A phenylalanine stands out at this site, its aromatic ring at the end of a helix, just ahead of a glutamate in a loop. It belongs to the target, a carrier domain-containing protein from Bacillus, and the binder is a nanobody. All structures and outcomes here are computed; none has been measured.

Target: MSTLKTVKENLIQSVIASVLAVISEKGLKPVEELKIDGSPVEYAGDVGMFISALIELHDIFELNFEIDLNEVGTKFLTIESLVEYFMIRIVDEKI

Starting nanobody: EVQLVESGGGLVQAGGSLRLSCVASGITLSKYQNAWYRQPPGNERDWVATIVGDRRVYADSVKGRFTVSRDNAKNTLYLQMNSLEPEDTATYYCWDLRYLIWGQGTLVTVSS

Here is the predicted structure of the unmutated complex.
């Protein structure tokens, strides 16, 4: 088992990579066009595609989907906020 | 026991190629996220590549030269490294998100 710092760094990168990969596929945009401060809903194309991405990301991270679908459009204004949400959920569930 | 074992490292001349392997035991790699990281001598660990299902993403420094892949039947993660440069010299580690583990690493040395 490596140091806690290394685990956290690898985990952050893992979440970033997964979020970008899934959003990129849903919105048919190259990963390189996705910015950390950009809108994941816009990148996914629409709210429906974004919800689909959220469901898949919860499955990838082995998390129960607990997001209120009425709040989806206002809960994740940026890719950064989406990464932060998953980081918190993964730390709480796996640690 | 959950374990990742990297292999395939060695000494190669600039411009050469190597394929790294990471064999998993005690876990299944089939649909979860795996990655390669590297640590150059005396430097911090750098992210190299990630595979999520069938999706692949790469660090800018390796795009077009490295390819990550996974063989589910062999429960093995691969990193194909082409057009190697001295700056690619590092210990390479594979990473599994589900279990938050990596292996002992495999050393790649690229001579000029």
């Amino acid at each position: 088992m490596s140091t806690l710092k290394t685990v956290k760094e690898n985990l952050i990168q893992s979440v970033i990579a997964s979020v970008l990969a899934v959003i990129s596929e849903k919105g048919l945009k190259p990963v390189e066009e996705l910015k950390i401060d950009g809108s994941p809903v816009e990148y996914a194309g629409d709210v429906g595609m974004f919800i689909s991405a959220l469901i898949e990301l919860h499955d990838i991270f082995e998390l129960n989907f607990e997001i209120d679908l009425n709040e989806v459009g206002t809960k994740f204004l940026t890719i950064e906020s989406l990464v932060e949400y998953f980081m918190i959920r993964i730390v709480d569930e796996k640690i | 026991e959950v374990q990742l074992v990297e292999s395939g490292g060695g000494l190669v001349q600039a411009g050469g190629s190597l394929r790294l392997s990471c064999v998993a035991s005690g876990i299944t790699l089939s649909k979860y996220q795996n990655a390669w990281y590297r640590q150059p001598p005396g430097n911090e660990r750098d992210w190299v590549a990630t595979i999520v299902g069938d999706r692949r993403v790469y660090a800018d420094s390796v795009k077009g030269r490295f390819t990550v892949s996974r063989d589910n039947a062999k429960n093995t993660l691969y990193l194909q490294m082409n057009s190697l440069e001295p700056e690619d010299t590092a210990t390479y580690y594979c990473w599994d998100l589900r279990y938050l583990i990596w292996g002992q690493g495999t050393l790649v040395t690229v001579s000029s």

Nanobody residues are numbered sequentially, without an antibody scheme. Each round applies its swaps to the reference, the best design so far.

## Round 1

If I introduce Y32H/R98I, does predicted binding go down? No, it goes up, and both swaps enter the reference.

Both binder positions face the target's Glu62. In CDR1, Tyr32 hydrogen-bonds to it, whereas His32 only grazes it. In CDR3, Arg98 forms a salt bridge with it and a backbone hydrogen bond to the target's Lys94; Ile98 simply rests against Glu62. These polar links appear dispensable, but losing them does not explain the gain, and neither swap can be credited alone.

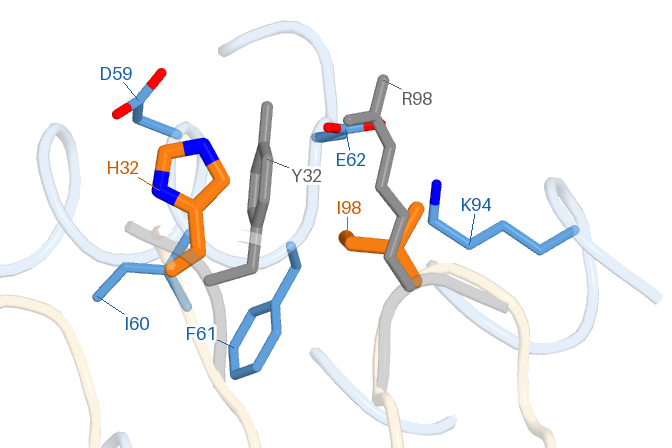
R98I and Y32H near target Ile60, Phe61, Glu62 and Lys94, with old side chains gray, new ones orange and target residues blue. Throughout, dashed lines are the polar contacts of just the one model drawn; the discussion ignores those that don't recur across predictions.

## Round 2

Predicted to be weaker or stronger: the binder with Q33R/L97Q? Much weaker.

In the reference, CDR1's Gln33 hydrogen-bonds to the target's Ser14 and Ser18, and CDR3's Leu97 lies against the target's Phe61. The variant cannot be placed reliably, so its contacts are unknown. Arginine may be too long here, or glutamine too polar beside an aromatic ring.

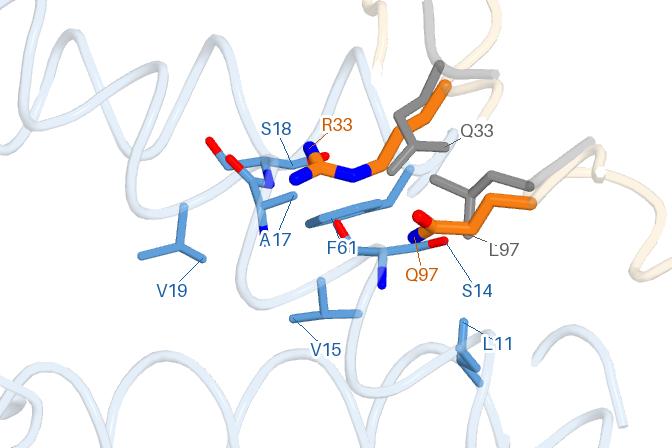
Q33R and L97Q, laid onto the earlier pose, near target Ser14, Ser18 and Phe61.

## Round 3

Is V57I/L97I expected to be affinity-enhancing or affinity-reducing? Expected to be strongly reducing.

The binder's Val57, in CDR2, touches the target's Ala21, while its Leu97 meets Phe61. Both swaps preserve hydrophobicity, yet no dependable binding arrangement emerges. Shape may be the issue: isoleucine is larger than valine and branches closer to the backbone than leucine.

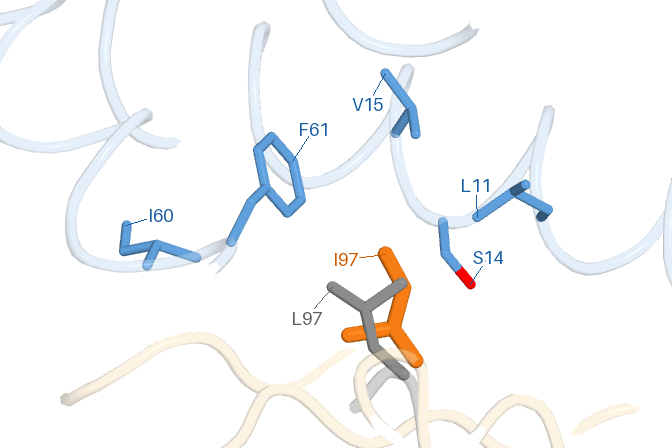
L97I near target Leu11, Ser14 and Phe61.

## Round 4

Briefly: H32Y/L100Q and predicted binding? The pair impairs it severely.

The binder's His32 has little contact with the target's Glu62, and Leu100 in CDR3 leans on the target's Val7. With the swaps, the binder's position becomes uncertain. Since Tyr32 is compatible with the starting interface, suspicion falls on polar Gln100 facing a valine, though the pair leaves this unproven.

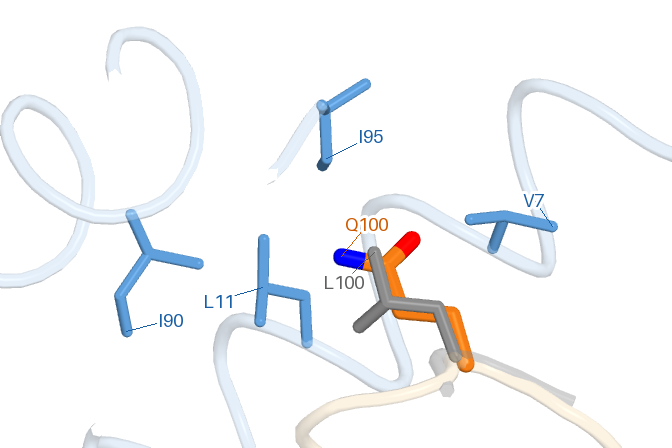
L100Q near target Val7, Leu11, Ile90 and Ile95.

## Round 5

Would R55V/L100V be a predicted step backward for this binder? Yes, modelled binding worsens sharply.

CDR2's Arg55 lies along the target's Ala21, Val22 and Glu25 and forms salt bridges with Glu25 and Glu56. Valine has neither that reach nor that charge, and at binder position 100 it may fall short of the target's Val7. Either loss could explain why the variant finds no clear placement.

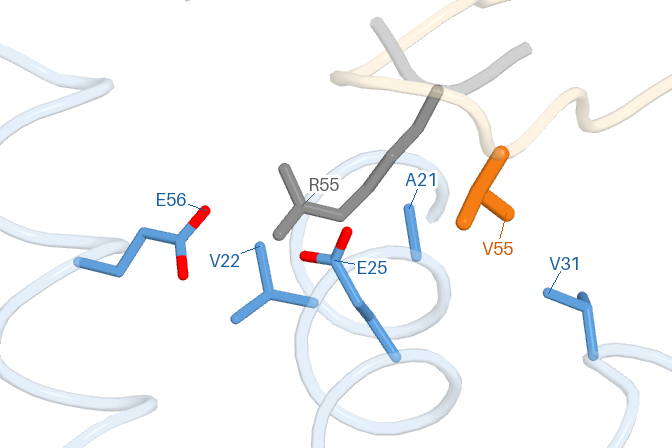
R55V near target Ala21, Val22, Glu25 and Glu56.

## Round 6

If I introduce R55I/V57R, does computed binding go down? Yes, it drops steeply.

The binder gives up Arg55's salt bridges to the target's Glu25 and Glu56, and a long, charged side chain replaces Val57 against the target's Ala21. The resulting complex is too uncertain to read. Net charge is unchanged, which suggests that where the arginine sits matters.

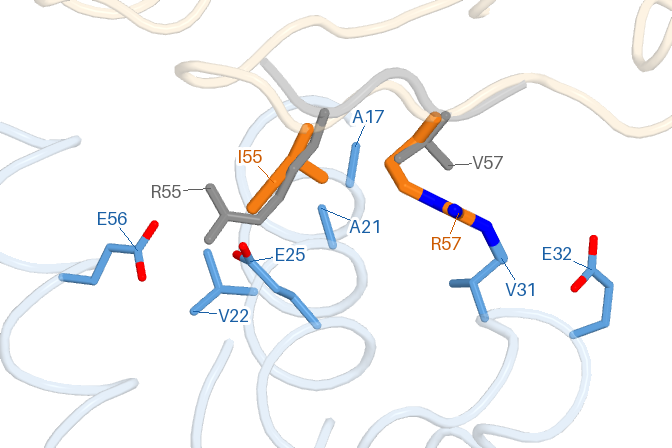
R55I and V57R near target Ala21, Val22, Glu25 and Glu56.

## Round 7

Weaker or stronger in the prediction: the binder with H32D? Weaker.

The binder's His32 just brushes the target's Glu62. Asp32 brings a negative charge close to both that residue and the target's Asp59, making repulsion the likely cause. Even a position with little contact can be sensitive to nearby charge.

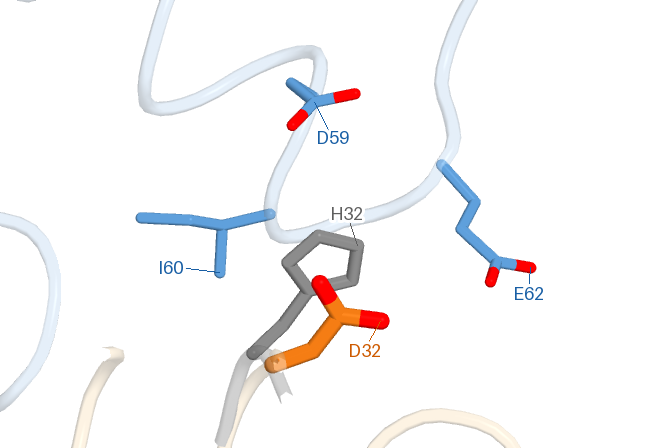
H32D near target Asp59, Ile60 and Glu62.

## Round 8

Is L97K/I98V expected to enhance affinity or reduce it? Expected to reduce it greatly.

In the reference, the binder's Leu97 and Ile98 rest on the target's Phe61 and Glu62, respectively. The variant sits differently, and neither Lys97 nor Val98 keeps a stable contact. Burying a lysine's charge against Phe61 would plausibly be costly, although the shorter Val98 may contribute.

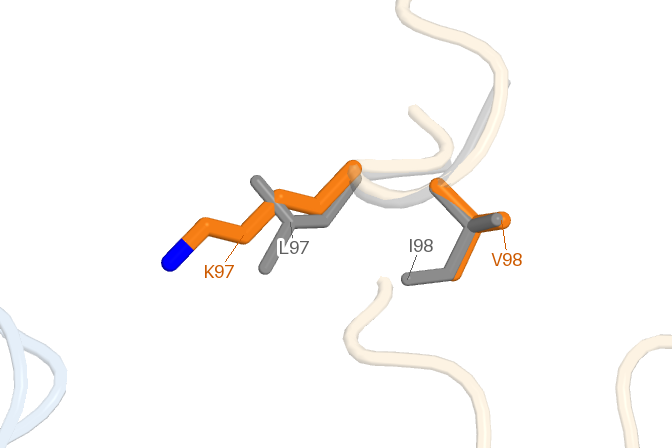
L97K and I98V, with the old binder laid onto the new pose and no target residue close enough to draw.

## Round 9

Briefly: Q33V and modelled binding? The swap improves it, and Val33 joins the reference.

The binder's Gln33 hydrogen-bonds to the target's Ser14, including its backbone, and to Ser18. Val33 makes none of those bonds and only skims the two serines, Ile60 and Phe61. Meanwhile the binder's Leu97 gains contact with the target's Leu11 and Ser14. A compact nonpolar residue may let its neighbor settle closer, while avoiding the cost of stripping water from an amide.

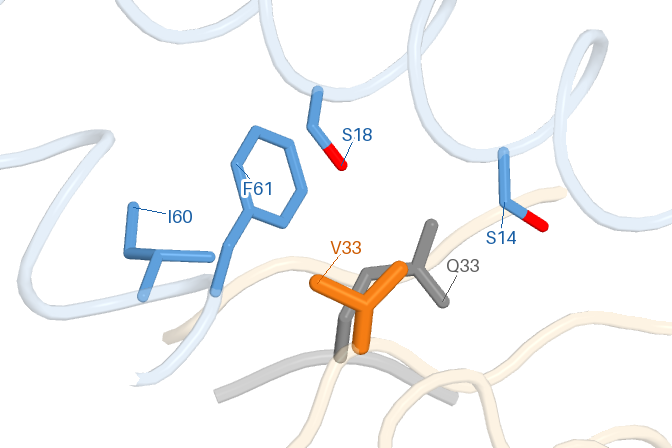
Q33V near target Ser14, Ser18, Ile60 and Phe61.

## Round 10

Would G53R/L97M be a step backward in the prediction? No, a step forward, and both swaps carry over into the reference.

CDR2's Gly53 has no lasting target contact, whereas Arg53 forms salt bridges with the target's Glu56 and Asp59 and lies against Ile60. Met97 keeps Leu97's target partners: Leu11, Ser14 and Phe61. Elsewhere, the binder's Tyr37 loses a hydrogen bond to Ser14, and its Trp95 loses touch with Leu11. The new salt bridges are a plausible source of the gain, but neither swap is tested alone.

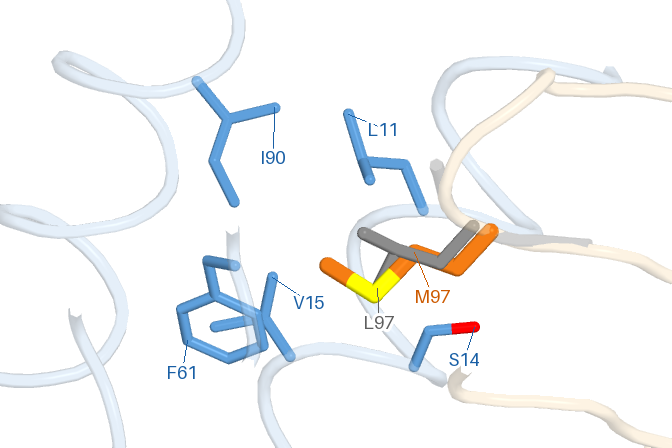
L97M near target Leu11, Ser14 and Phe61.

## Round 11

If I introduce V52L, does predicted binding go down? Yes, it drops.

In CDR2, Leu52 touches the same target residues as Val52, namely Ser18 and Ile60. However, the binder's Arg55 no longer lies snugly against the target's Glu25. The extra bulk may nudge the loop out of place.

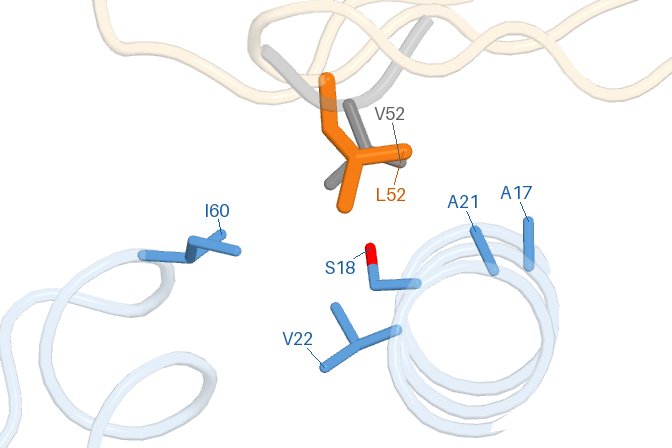
V52L near target Ser18, Ala21 and Ile60.

## Round 12

Computed to be weaker or stronger: the binder with V33D/I98R? Far weaker.

The binder's Val33 lightly touches the target's Ser14, Ser18 and Ile60, and its Ile98 rests on Glu62. No trustworthy placement is found for the variant. Arg98 is accommodated in the starting design, so the likelier problem is Asp33, a charge in a largely uncharged pocket, though this is not isolated.

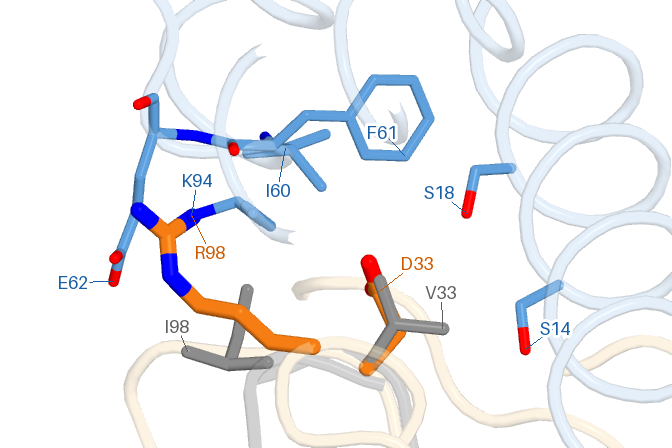
I98R and V33D, laid onto the earlier pose, near target Ser14, Ser18, Ile60 and Glu62.

## Round 13

Is T50G/V57A expected to be affinity-enhancing or affinity-reducing? Expected to be reducing, by a wide margin.

CDR2's Thr50 and Val57 cover the target's Ala17 and Ala21, respectively. After both shrink, the binder has no well-defined position. Alanines protrude so little that the binder probably has to supply the volume, and glycine may also loosen its backbone.

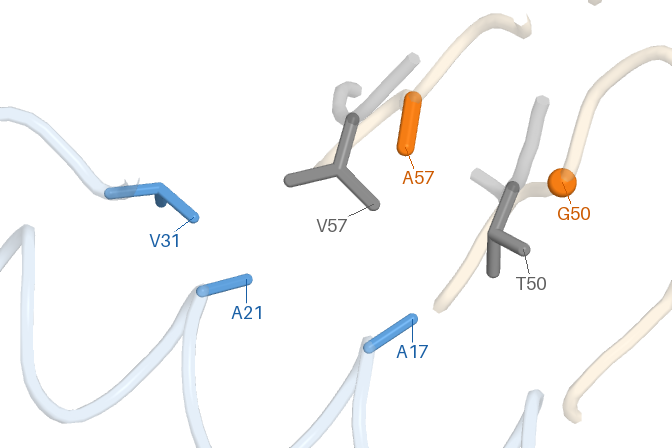
V57A and T50G near target Ala17 and Ala21.

## Round 14

Briefly: V52F and computed binding? The swap impairs it badly.

The binder's Val52 fits against the target's Ser18 and Ile60; with Phe52, the complex cannot be modelled with confidence. Leucine gives a loss here and phenylalanine a larger one, pointing to a tight limit on size.

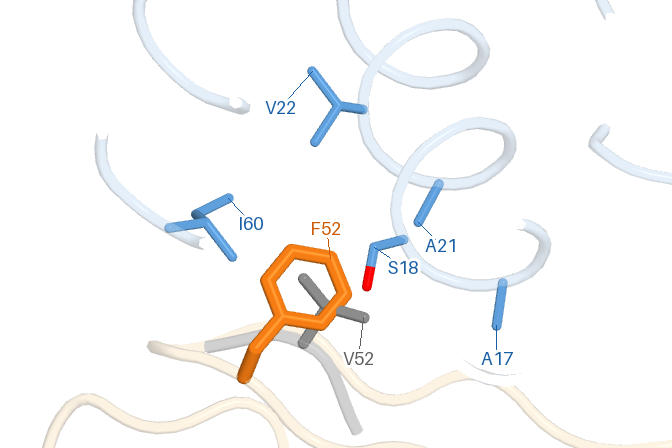
V52F near target Ser18, Ala21 and Ile60.

## Round 15

Would V33M/V52S be a predicted step backward? Yes, a large one.

The binder's Val33 and Val52 both border the target's Ser18 and Ile60. With the swaps, it is unclear where the binder sits. Methionine may crowd this shared space, or serine may leave Ile60 without enough nonpolar cover; the pair cannot separate these explanations.

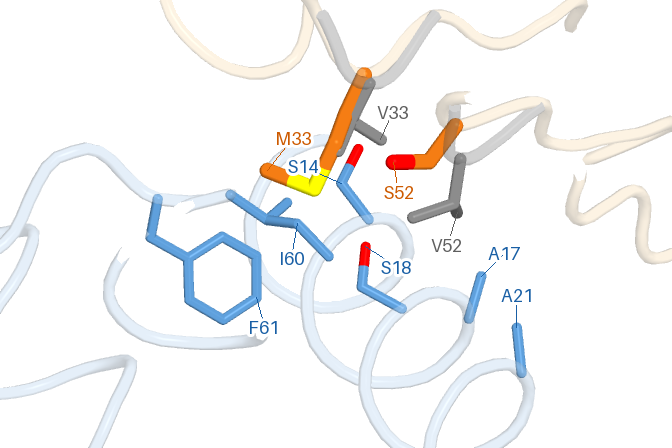
V52S and V33M, laid onto the earlier pose, near target Ser14, Ser18 and Ile60.

## Round 16

If I introduce I98L, does modelled binding go down? No, it holds roughly steady, and the reference keeps Ile98.

The binder's Leu98 rests on the target's Glu62 just as Ile98 does, so either branching pattern seems to fit. The framework's Arg45 picks up contact with the target's Thr6, a salt bridge with Glu9 and a hydrogen bond to Asn10, without a clear overall benefit.

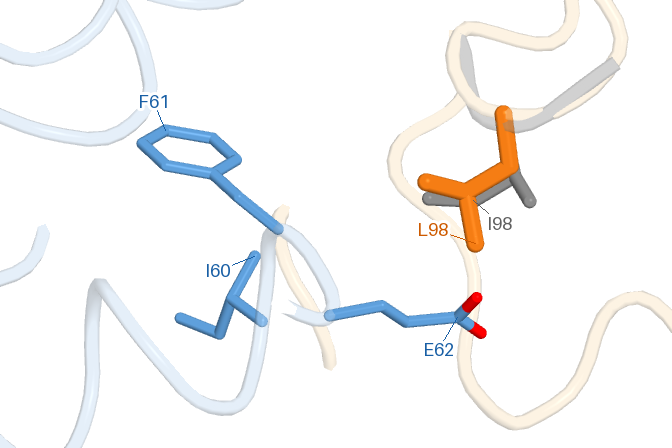
I98L near target Ile60, Phe61 and Glu62.

## Round 17

Predicted weaker or stronger: the binder with V33Q? Weaker.

Replacing the lightly touching Val33, the binder's Gln33 restores hydrogen bonds to the target's Ser14 and Ser18. The binder's Arg55 also ends up near the target's Lys26, a like charge. Valine thus outperforms glutamine in two backgrounds, suggesting that these hydrogen bonds do not repay the cost of fitting the larger polar group.

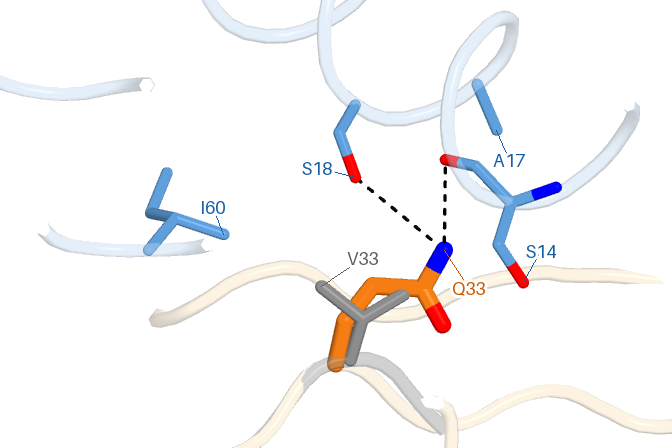
V33Q near target Ser14, Ser18 and Ile60.

## What the target wants

The best design comes from round 10 and carries Y32H/Q33V/G53R/L97M/R98I. It is predicted to bind far better than the start, with a confidently modelled interface.

Final nanobody: EVQLVESGGGLVQAGGSLRLSCVASGITLSKHVNAWYRQPPGNERDWVATIVRDRRVYADSVKGRFTVSRDNAKNTLYLQMNSLEPEDTATYYCWDMIYLIWGQGTLVTVSS

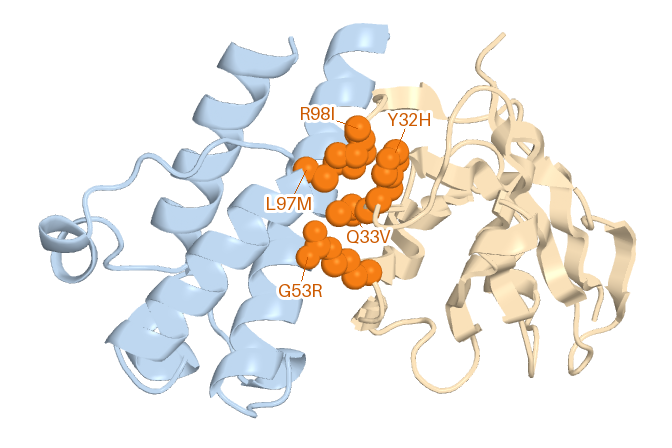
The whole final complex, with the target pale blue, the binder pale orange and side chains that differ from the start as orange spheres.

The predictions favor a closely fitted, mostly nonpolar center. Binder position 33 prefers compact valine to hydrogen-bonding glutamine, and position 52 prefers valine to anything larger that was tried. Leucine or methionine at 97 covers the target's Leu11, Ser14 and Phe61, while isoleucine or leucine at 98 suits Glu62. The binder's Thr50, Val57 and Leu100 look worth keeping against Ala17, Ala21 and Val7, although they are only ever changed in pairs.

Beside that center, the predictions favor arginines at binder positions 53 and 55, reaching the target's acidic Glu25, Glu56 and Asp59; this evidence also comes from paired swaps. Untested binder residues complete the modelled interface: Tyr37, Trp47, Trp95 and Trp102 line the target's first helix, and Lys63 pairs with its Glu32.

The predictions argue most directly against negative charge at binder position 32, glutamine at 33 and extra bulk at 52. More tentatively, they discourage charge at 33, polar or charged side chains at 97 and 100, and shrinking the residues that face the target's two alanines.